Biochemist: The target is a DUF4440 domain-containing protein from Actinomycetes.

Target sequence: MGDQEQVSTDQRDERGVRQALSRIADAWAAGDADGYARQFSQDADYTAFDGTRMAGRQAIADGHRALFRGIMKGSRMTMEQPSIRFVTDDVAVVCALGGIVMRWQGDRTRPSAKRRSSVTFVFLREGDDWLATAFQNTRYRPFANTLPGKLATLSSRDG

Starting minibinder sequence: SGEEEARRARILKIYTKEATAFIATMKAQIVALKAAGKLEKAHDVSDILALVQAALEASKVKPPTQEDLEELRQFQTYVKNFVNS

Modelled complex:
């Protein structure tokens, strides 16, 4: 009897990916552009919320340095209910809702509606760590609340 | 939508009054912070001032929402606590 249970490979790998997500959020909160970029693979593809693309670790660091010294100073990254799916033993896809909580929002744990995001990460296993190799950030704007979604409702009446 | 338009008009009136008073307060606070040599604090308040000024100008074109009014009040609390800390 006794506890012969071992942490499964899936449980260890999931913990590793969750730790990588935590390191990303901590580097953002620290305003550490180089530390933030180190959580991404050397050749990572990073697409920001406005569609700006940063190709590679150095571009990610350079693209965030001014933000962390300016408007994003003191901000915190949030992720709600991340789903983790292992495509292979070495590749994980993470989808989450979240966004940025700004320094003037106090101890809030949720971003305002205009700063909500839907995010996707692709993580690669590198040794004992997980590094993000792709990141896509889309502002959370349900289609029904967008101009095209409202127009689609009106168009259906013209049918 | 008439009820929604009336609500947005009330929010705009409140927002405009509060933002205008807050801008004046922040301008005075920035002067005082600079005179006291607290340049990092003055810079942080200046960032908030620029955001509120831009938001007030935007409200002349598109009326603010309740969420915008709530953020304005968050700015007010933040600056008050930050300056007095």

Structural biologist: Every structure and outcome here comes from computational prediction, not from measurement.

Biochemist: How does the binder mutant p.Glu70Arg + p.Phe75Tyr fare?

Structural biologist: It ranks worse than the start. In binder helix 3, Glu70 only grazes target Arg108, while Phe75 rests against target Trp104. The mutant has no reliable placement. Charge repulsion or an awkward hydroxyl could be responsible, but the two changes can't be separated.

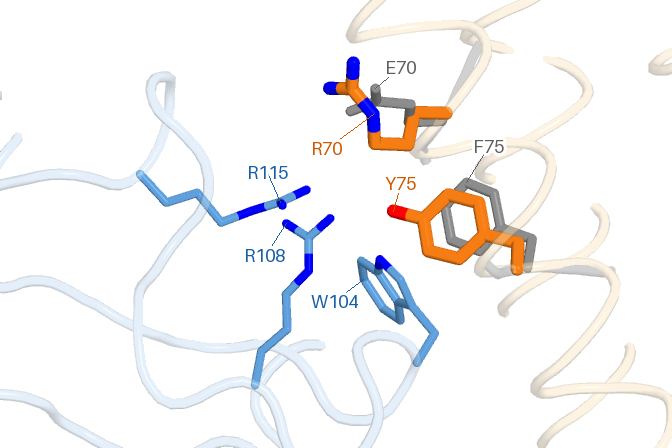
The p.Glu70Arg + p.Phe75Tyr mutant overlaid on the earlier pose, with old side chains gray, new ones orange, and target Trp104, Arg108 and Arg115 blue. Only one of the repeated predictions is pictured each time, with dashes for its possible hydrogen bonds; a bond that most other predictions lack is treated as absent in the text.

Biochemist: What about p.Tyr78Leu?

Structural biologist: Predicted affinity falls, so the start stays. Tyr78, in binder helix 3, lies against target Arg103 and Trp104, and with leucine the binding mode becomes uncertain. A flat ring probably suits those flat guanidinium and indole groups better than a branched side chain does.

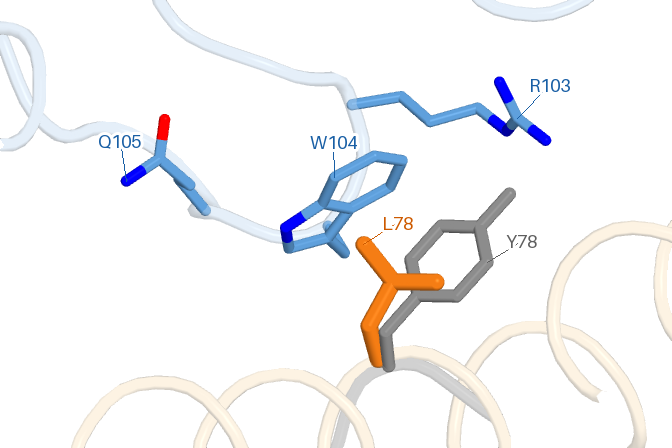
The p.Tyr78Leu change overlaid on the earlier pose, beside target Arg103, Trp104 and Gln105.

Biochemist: And p.Phe75Val?

Structural biologist: That gives a large predicted gain and becomes the best design so far. Valine touches target Trp104, as phenylalanine does. Elsewhere, binder Asp47 now meets target Gly70, and binder Glu67 forms a salt bridge with target Arg108. A less bulky hydrophobic residue may let the helices settle more comfortably against the target's loops.

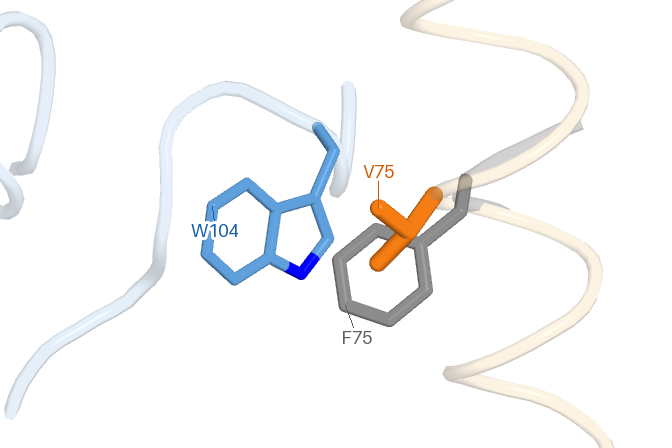
The p.Phe75Val change beside target Trp104.

Biochemist: What does p.Glu67His + p.Gln74Tyr do on that background?

Structural biologist: It ranks far worse, and neither change is kept. Both are in binder helix 3. Glu67 pairs with target Arg108, touches target Ser112 and hydrogen-bonds to the backbone of target Ala113, whereas Gln74 just brushes target Trp104 and Gln105. The mutant can't be placed with confidence, and either the lost carboxylate or the added ring could be the cause.

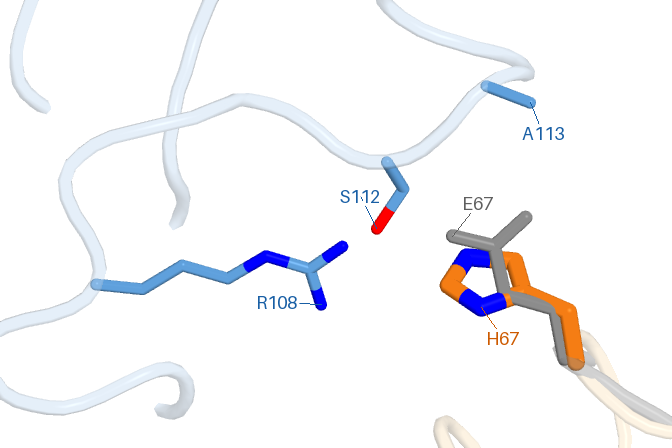
The p.Glu67His change overlaid on the earlier pose, near target Arg108, Ser112 and Ala113.

Biochemist: How about p.Asp47Ser + p.Val75Met?

Structural biologist: Predicted affinity rises, and both changes carry forward. In binder helix 2, Ser47 keeps the aspartate's contact with target Gly70 and adds one with target Ile71. Binder Met75, like valine, sits against target Trp104. A small neutral residue may fit that loop better, and flexible methionine may mould to the indole, but neither can take the credit alone.

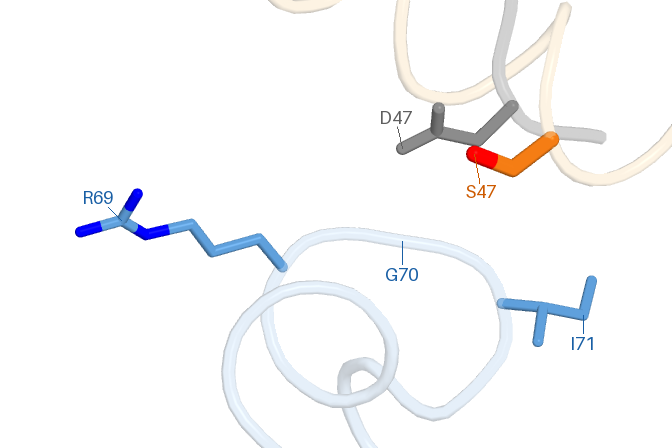
The p.Asp47Ser change near target Arg69, Gly70 and Ile71.

Biochemist: What happens with p.Tyr78Arg?

Structural biologist: There is a large predicted loss, so tyrosine stays. In the best design so far, binder Tyr78 hydrogen-bonds to target Arg103 while lying against it and target Trp104. No dependable pose emerges with arginine, plausibly because it brings a positive charge next to another.

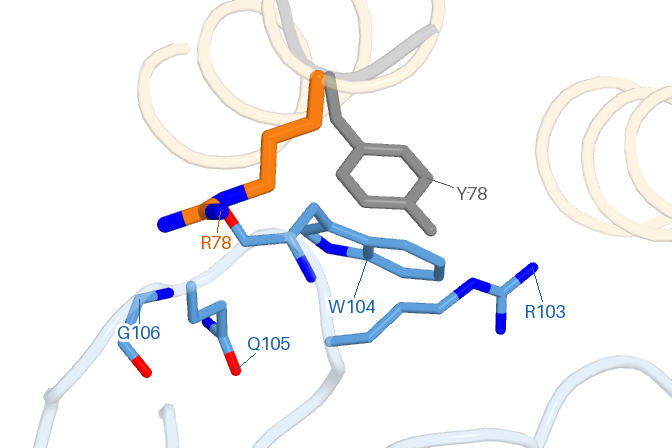
The p.Tyr78Arg change overlaid on the earlier pose, near target Arg103, Trp104 and Gln105.

Biochemist: And p.Gln74Tyr by itself?

Structural biologist: Predicted affinity falls sharply, and the change is dropped. Binder Gln74 hardly reaches target Trp104 and Gln105, while tyrosine leans on target Arg108 and hydrogen-bonds to it. Those contacts look favorable and don't explain the loss, so extra contact is no guarantee of a better design.

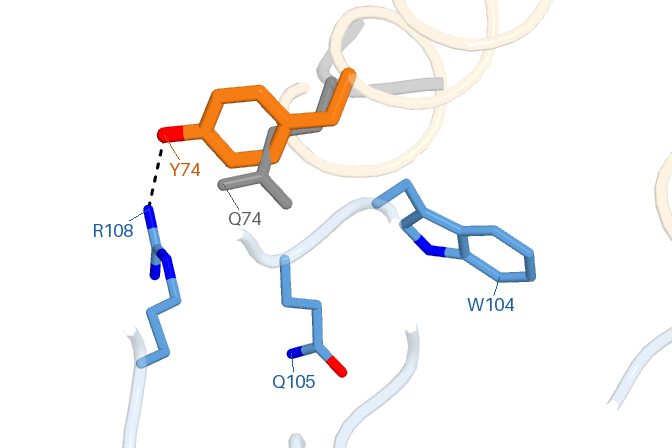
The p.Gln74Tyr change near target Trp104, Gln105 and Arg108.

Biochemist: Where does p.Asp68His rank?

Structural biologist: Far worse than the best design so far. Asp68, in binder helix 3, makes a salt bridge with target Lys114. Histidine still touches that lysine but has no negative charge to offer, which suggests that the charge pairing is what matters here.

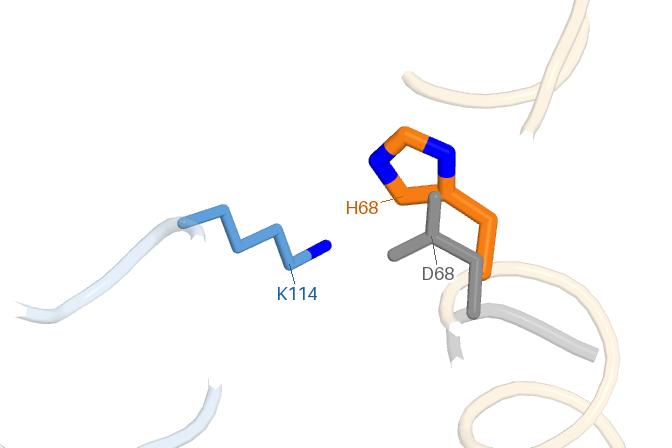
The p.Asp68His change beside target Lys114.

Biochemist: What of p.Glu67Thr + p.Tyr78Val?

Structural biologist: The pair is predicted to impair binding greatly and is set aside. Binder Glu67 engages target Arg108, Ser112 and Ala113, and binder Tyr78 covers target Arg103 and Trp104. The mutant's placement is uncertain. Its shorter side chains probably can't replace the charge and the ring, though each one's share of the loss is unknown.

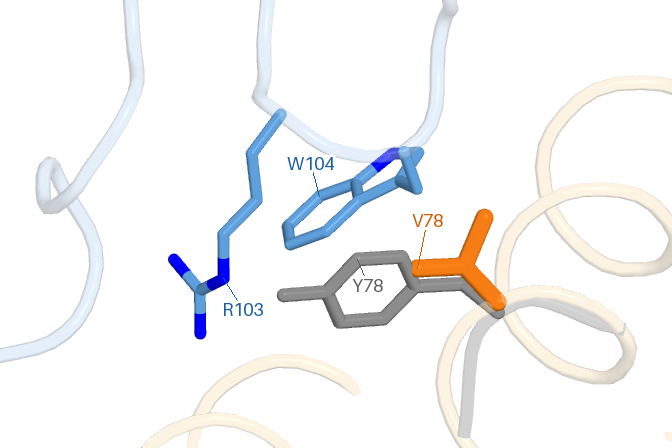
The p.Tyr78Val change overlaid on the earlier pose, beside target Arg103 and Trp104.

Biochemist: How does p.Phe82Leu compare?

Structural biologist: It ranks better and joins the best design so far. Neither residue at this position in binder helix 3 keeps any consistent contact with the target. Binder Asp44 does regain the salt bridge with target Arg103 seen in the starting design. The effect may be indirect, perhaps through how the binder's helices fit together.

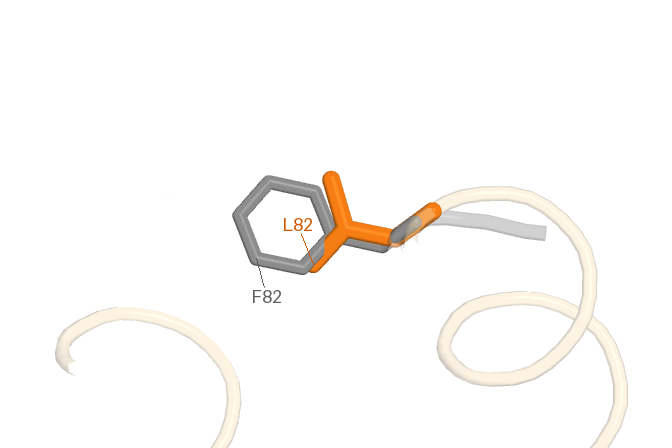
The p.Phe82Leu change, with no target residue close enough to show.

Biochemist: What does p.Ile48Asp do?

Structural biologist: Predicted affinity falls, so isoleucine stays. From binder helix 2, Ile48 nestles against target Arg103 and Trp104. Aspartate forms a salt bridge with that arginine but gives up the tryptophan. Binder Asp44 also loses its bridge to target Arg103, and binder Ser47 loses its contact with target Ile71 and a hydrogen bond to target Arg103. The new charge pair seems a poor trade for hydrophobic packing.

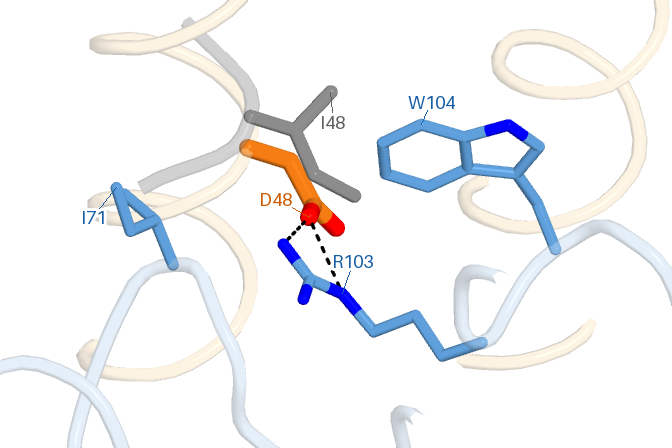
The p.Ile48Asp change near target Ile71, Arg103 and Trp104.

Biochemist: And p.Leu51Phe + p.Glu71Asp?

Structural biologist: The ranking is about level, and the pair isn't adopted. In binder helix 2, Phe51 touches target Ile71 and Trp104 just as leucine does. In binder helix 3, Asp71 preserves the glutamate's hydrogen bond to target Trp104 and its salt bridges with target Lys114 and Arg115. Binder Glu67 trades its bridge to target Arg108 for added contacts along target Ser112 to Lys114, and binder Ser47 leaves target Ile71. Both changes conserve the local chemistry, which may be why the pair is tolerated.

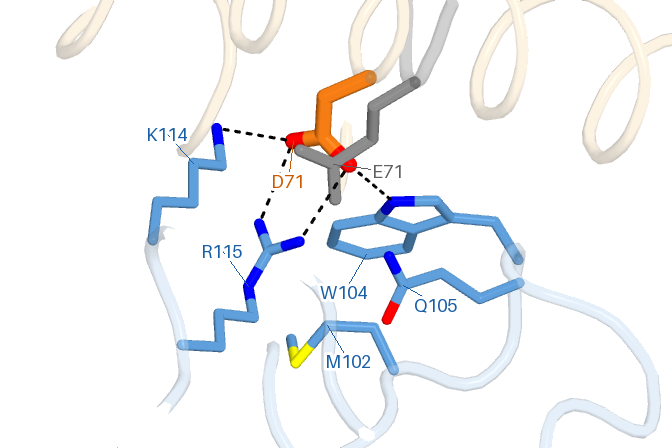
The p.Glu71Asp change near target Trp104, Lys114 and Arg115.

Biochemist: What about p.Arg7Glu?

Structural biologist: Predicted affinity is essentially unchanged, and arginine stays. Neither side chain at this site in binder helix 1 has a lasting contact with the target, so the charge reversal probably goes unnoticed at the interface.

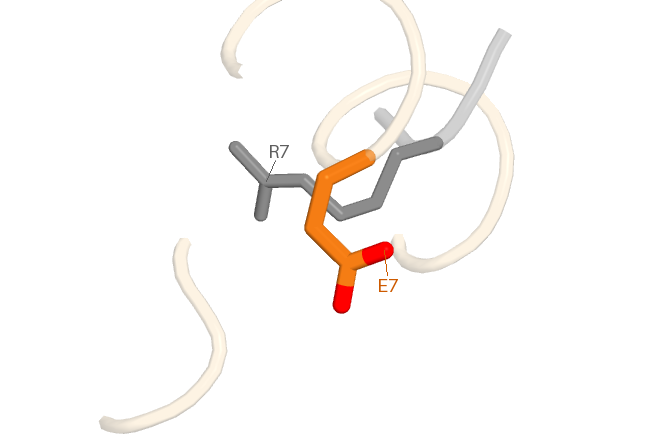
The p.Arg7Glu change, with no target residue near enough to draw.

Biochemist: How does p.Leu51Arg + p.Glu71Asn fare?

Structural biologist: It brings a large predicted loss and is discarded. Binder Arg51 still touches target Ile71 and Trp104, but puts its positive charge near target Arg115. Binder Asn71 retains the hydrogen bond to target Trp104 while losing the bridges to target Lys114 and Arg115. A bridge from binder Asp44 to target Lys73 also disappears. Both changes plausibly spoil the match to this basic surface.

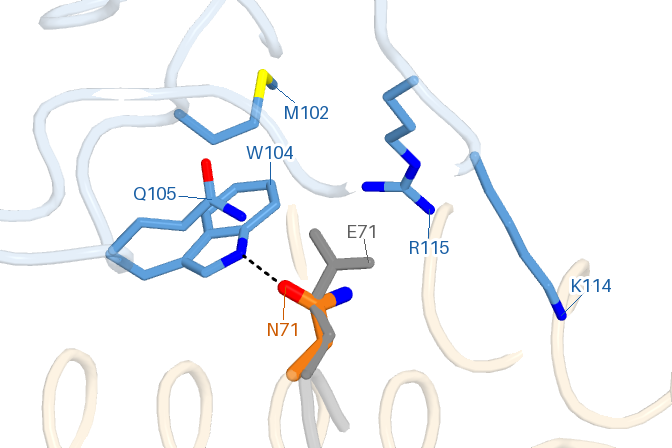
The p.Glu71Asn change near target Trp104, Lys114 and Arg115.

Biochemist: What does p.Tyr78Arg do now that the binder carries Leu82?

Structural biologist: It again ranks far worse, and tyrosine remains. This time arginine is modelled against target Arg103 and Trp104, without the tyrosine's hydrogen bond and with the two positive charges close together. Binder Asp44 also loses its bridge to target Lys73. That fits repulsion, though the loss with neutral leucine suggests the tyrosine itself matters too.

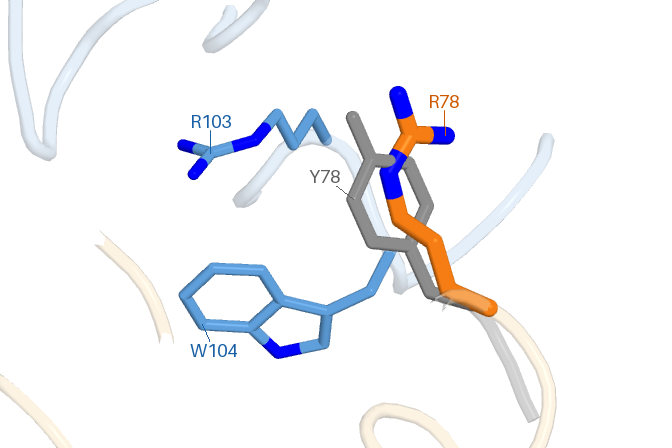
The p.Tyr78Arg change beside target Arg103 and Trp104.

Biochemist: And p.His43Arg?

Structural biologist: It ranks about the same, so histidine is retained. His43, in binder helix 2, hydrogen-bonds to the backbone of target Arg69, whereas arginine only skims that residue. That bond appears to contribute little.

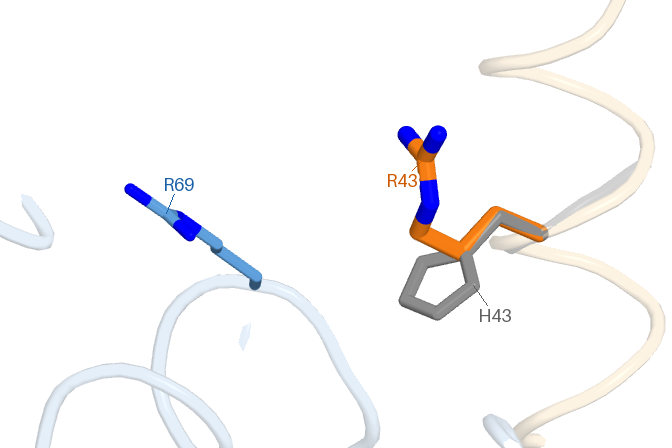
The p.His43Arg change beside target Arg69, with the old binder overlaid on the new pose.

Biochemist: What comes of p.Pro63Ala + p.Gln74Glu?

Structural biologist: There is no clear predicted gain or loss, and neither change carries forward. Position 63 lies in a binder loop, where neither proline nor alanine reliably meets the target. Binder Glu74 replaces glancing contacts with target Trp104 and Gln105 by a salt bridge to target Arg108. It may add little because binder Glu67 already pairs with that arginine.

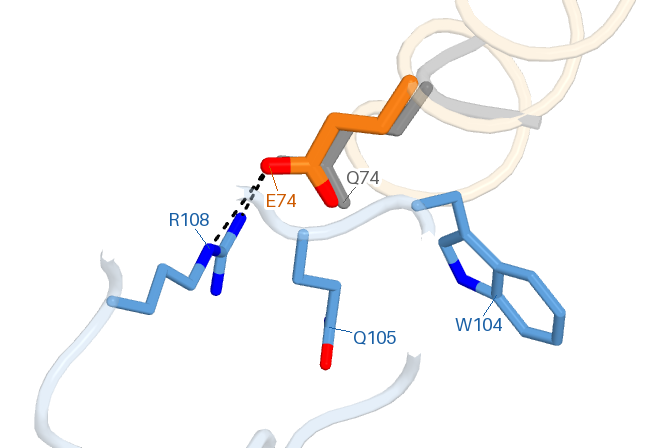
The p.Gln74Glu change near target Trp104, Gln105 and Arg108.

Biochemist: How about p.Glu67Lys + p.Glu71Asp?

Structural biologist: That mutant is predicted to impair binding and isn't kept. Binder Lys67 loses the glutamate's hold on target Arg108, Ser112 and Ala113, and binder Asp44 parts from target Lys73. Binder Asp71 still bridges target Lys114 and Arg115, and hydrogen-bonds to target Trp104 and now Gln105. Since Asp71 is tolerated alongside Phe51, the charge reversal at binder position 67 is the likelier cause, though no mutant isolates it.

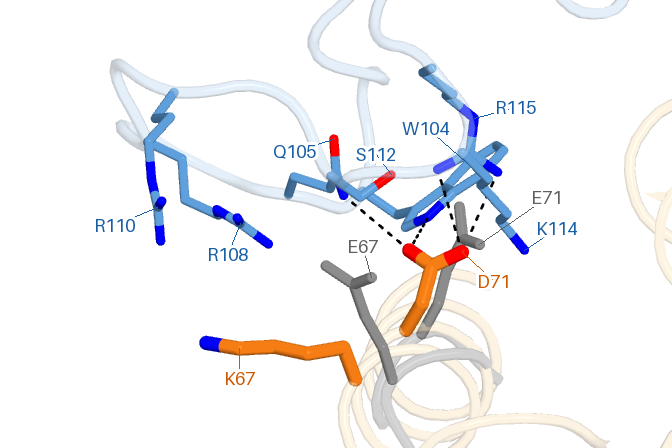
The p.Glu67Lys + p.Glu71Asp mutant near target Trp104, Arg108, Ser112, Lys114 and Arg115.

Biochemist: Which design is best overall?

Structural biologist: The one carrying p.Asp47Ser + p.Phe75Met + p.Phe82Leu relative to the start. It ranks far better than the starting design, and its interface is predicted with confidence.

Its sequence is: SGEEEARRARILKIYTKEATAFIATMKAQIVALKAAGKLEKAHDVSSILALVQAALEASKVKPPTQEDLEELRQMQTYVKNLVNS

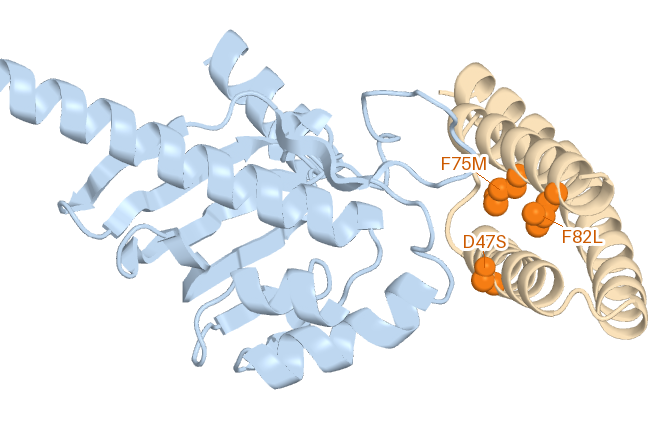
The whole final complex, with the target pale blue, the binder pale orange, and side chains that differ from the start as orange spheres.

Biochemist: So what does this target want from a binder?

Structural biologist: The predictions favor a hydrophobic cradle for target Trp104, bordered by acids that meet the surrounding lysines and arginines. Binder Ile48, Leu51, Met75 and Tyr78 form the cradle. Tyrosine outranks every replacement tried at 78, while 75 does best with a nonaromatic hydrophobic residue, valine or methionine. Small, polar Ser47 is favored in combination with Met75, and leucine is preferred to phenylalanine at 82, outside the contact surface.

Among the binder's acids, Asp44 pairs with target Lys73 and Arg103, Glu67 with target Arg108, Asp68 with target Lys114, and Glu71 with target Lys114 and Arg115. Phe51 and Asp71 are tolerated together in the binder, and its positions 7 and 43 show some latitude.

The predictions argue against removing the acids at binder positions 67, 68 and 71, although only 68 loses its acid in a single change. They also disfavor aspartate at 48, tyrosine at 74, and positive charges facing target Arg103, Arg108 or Arg115.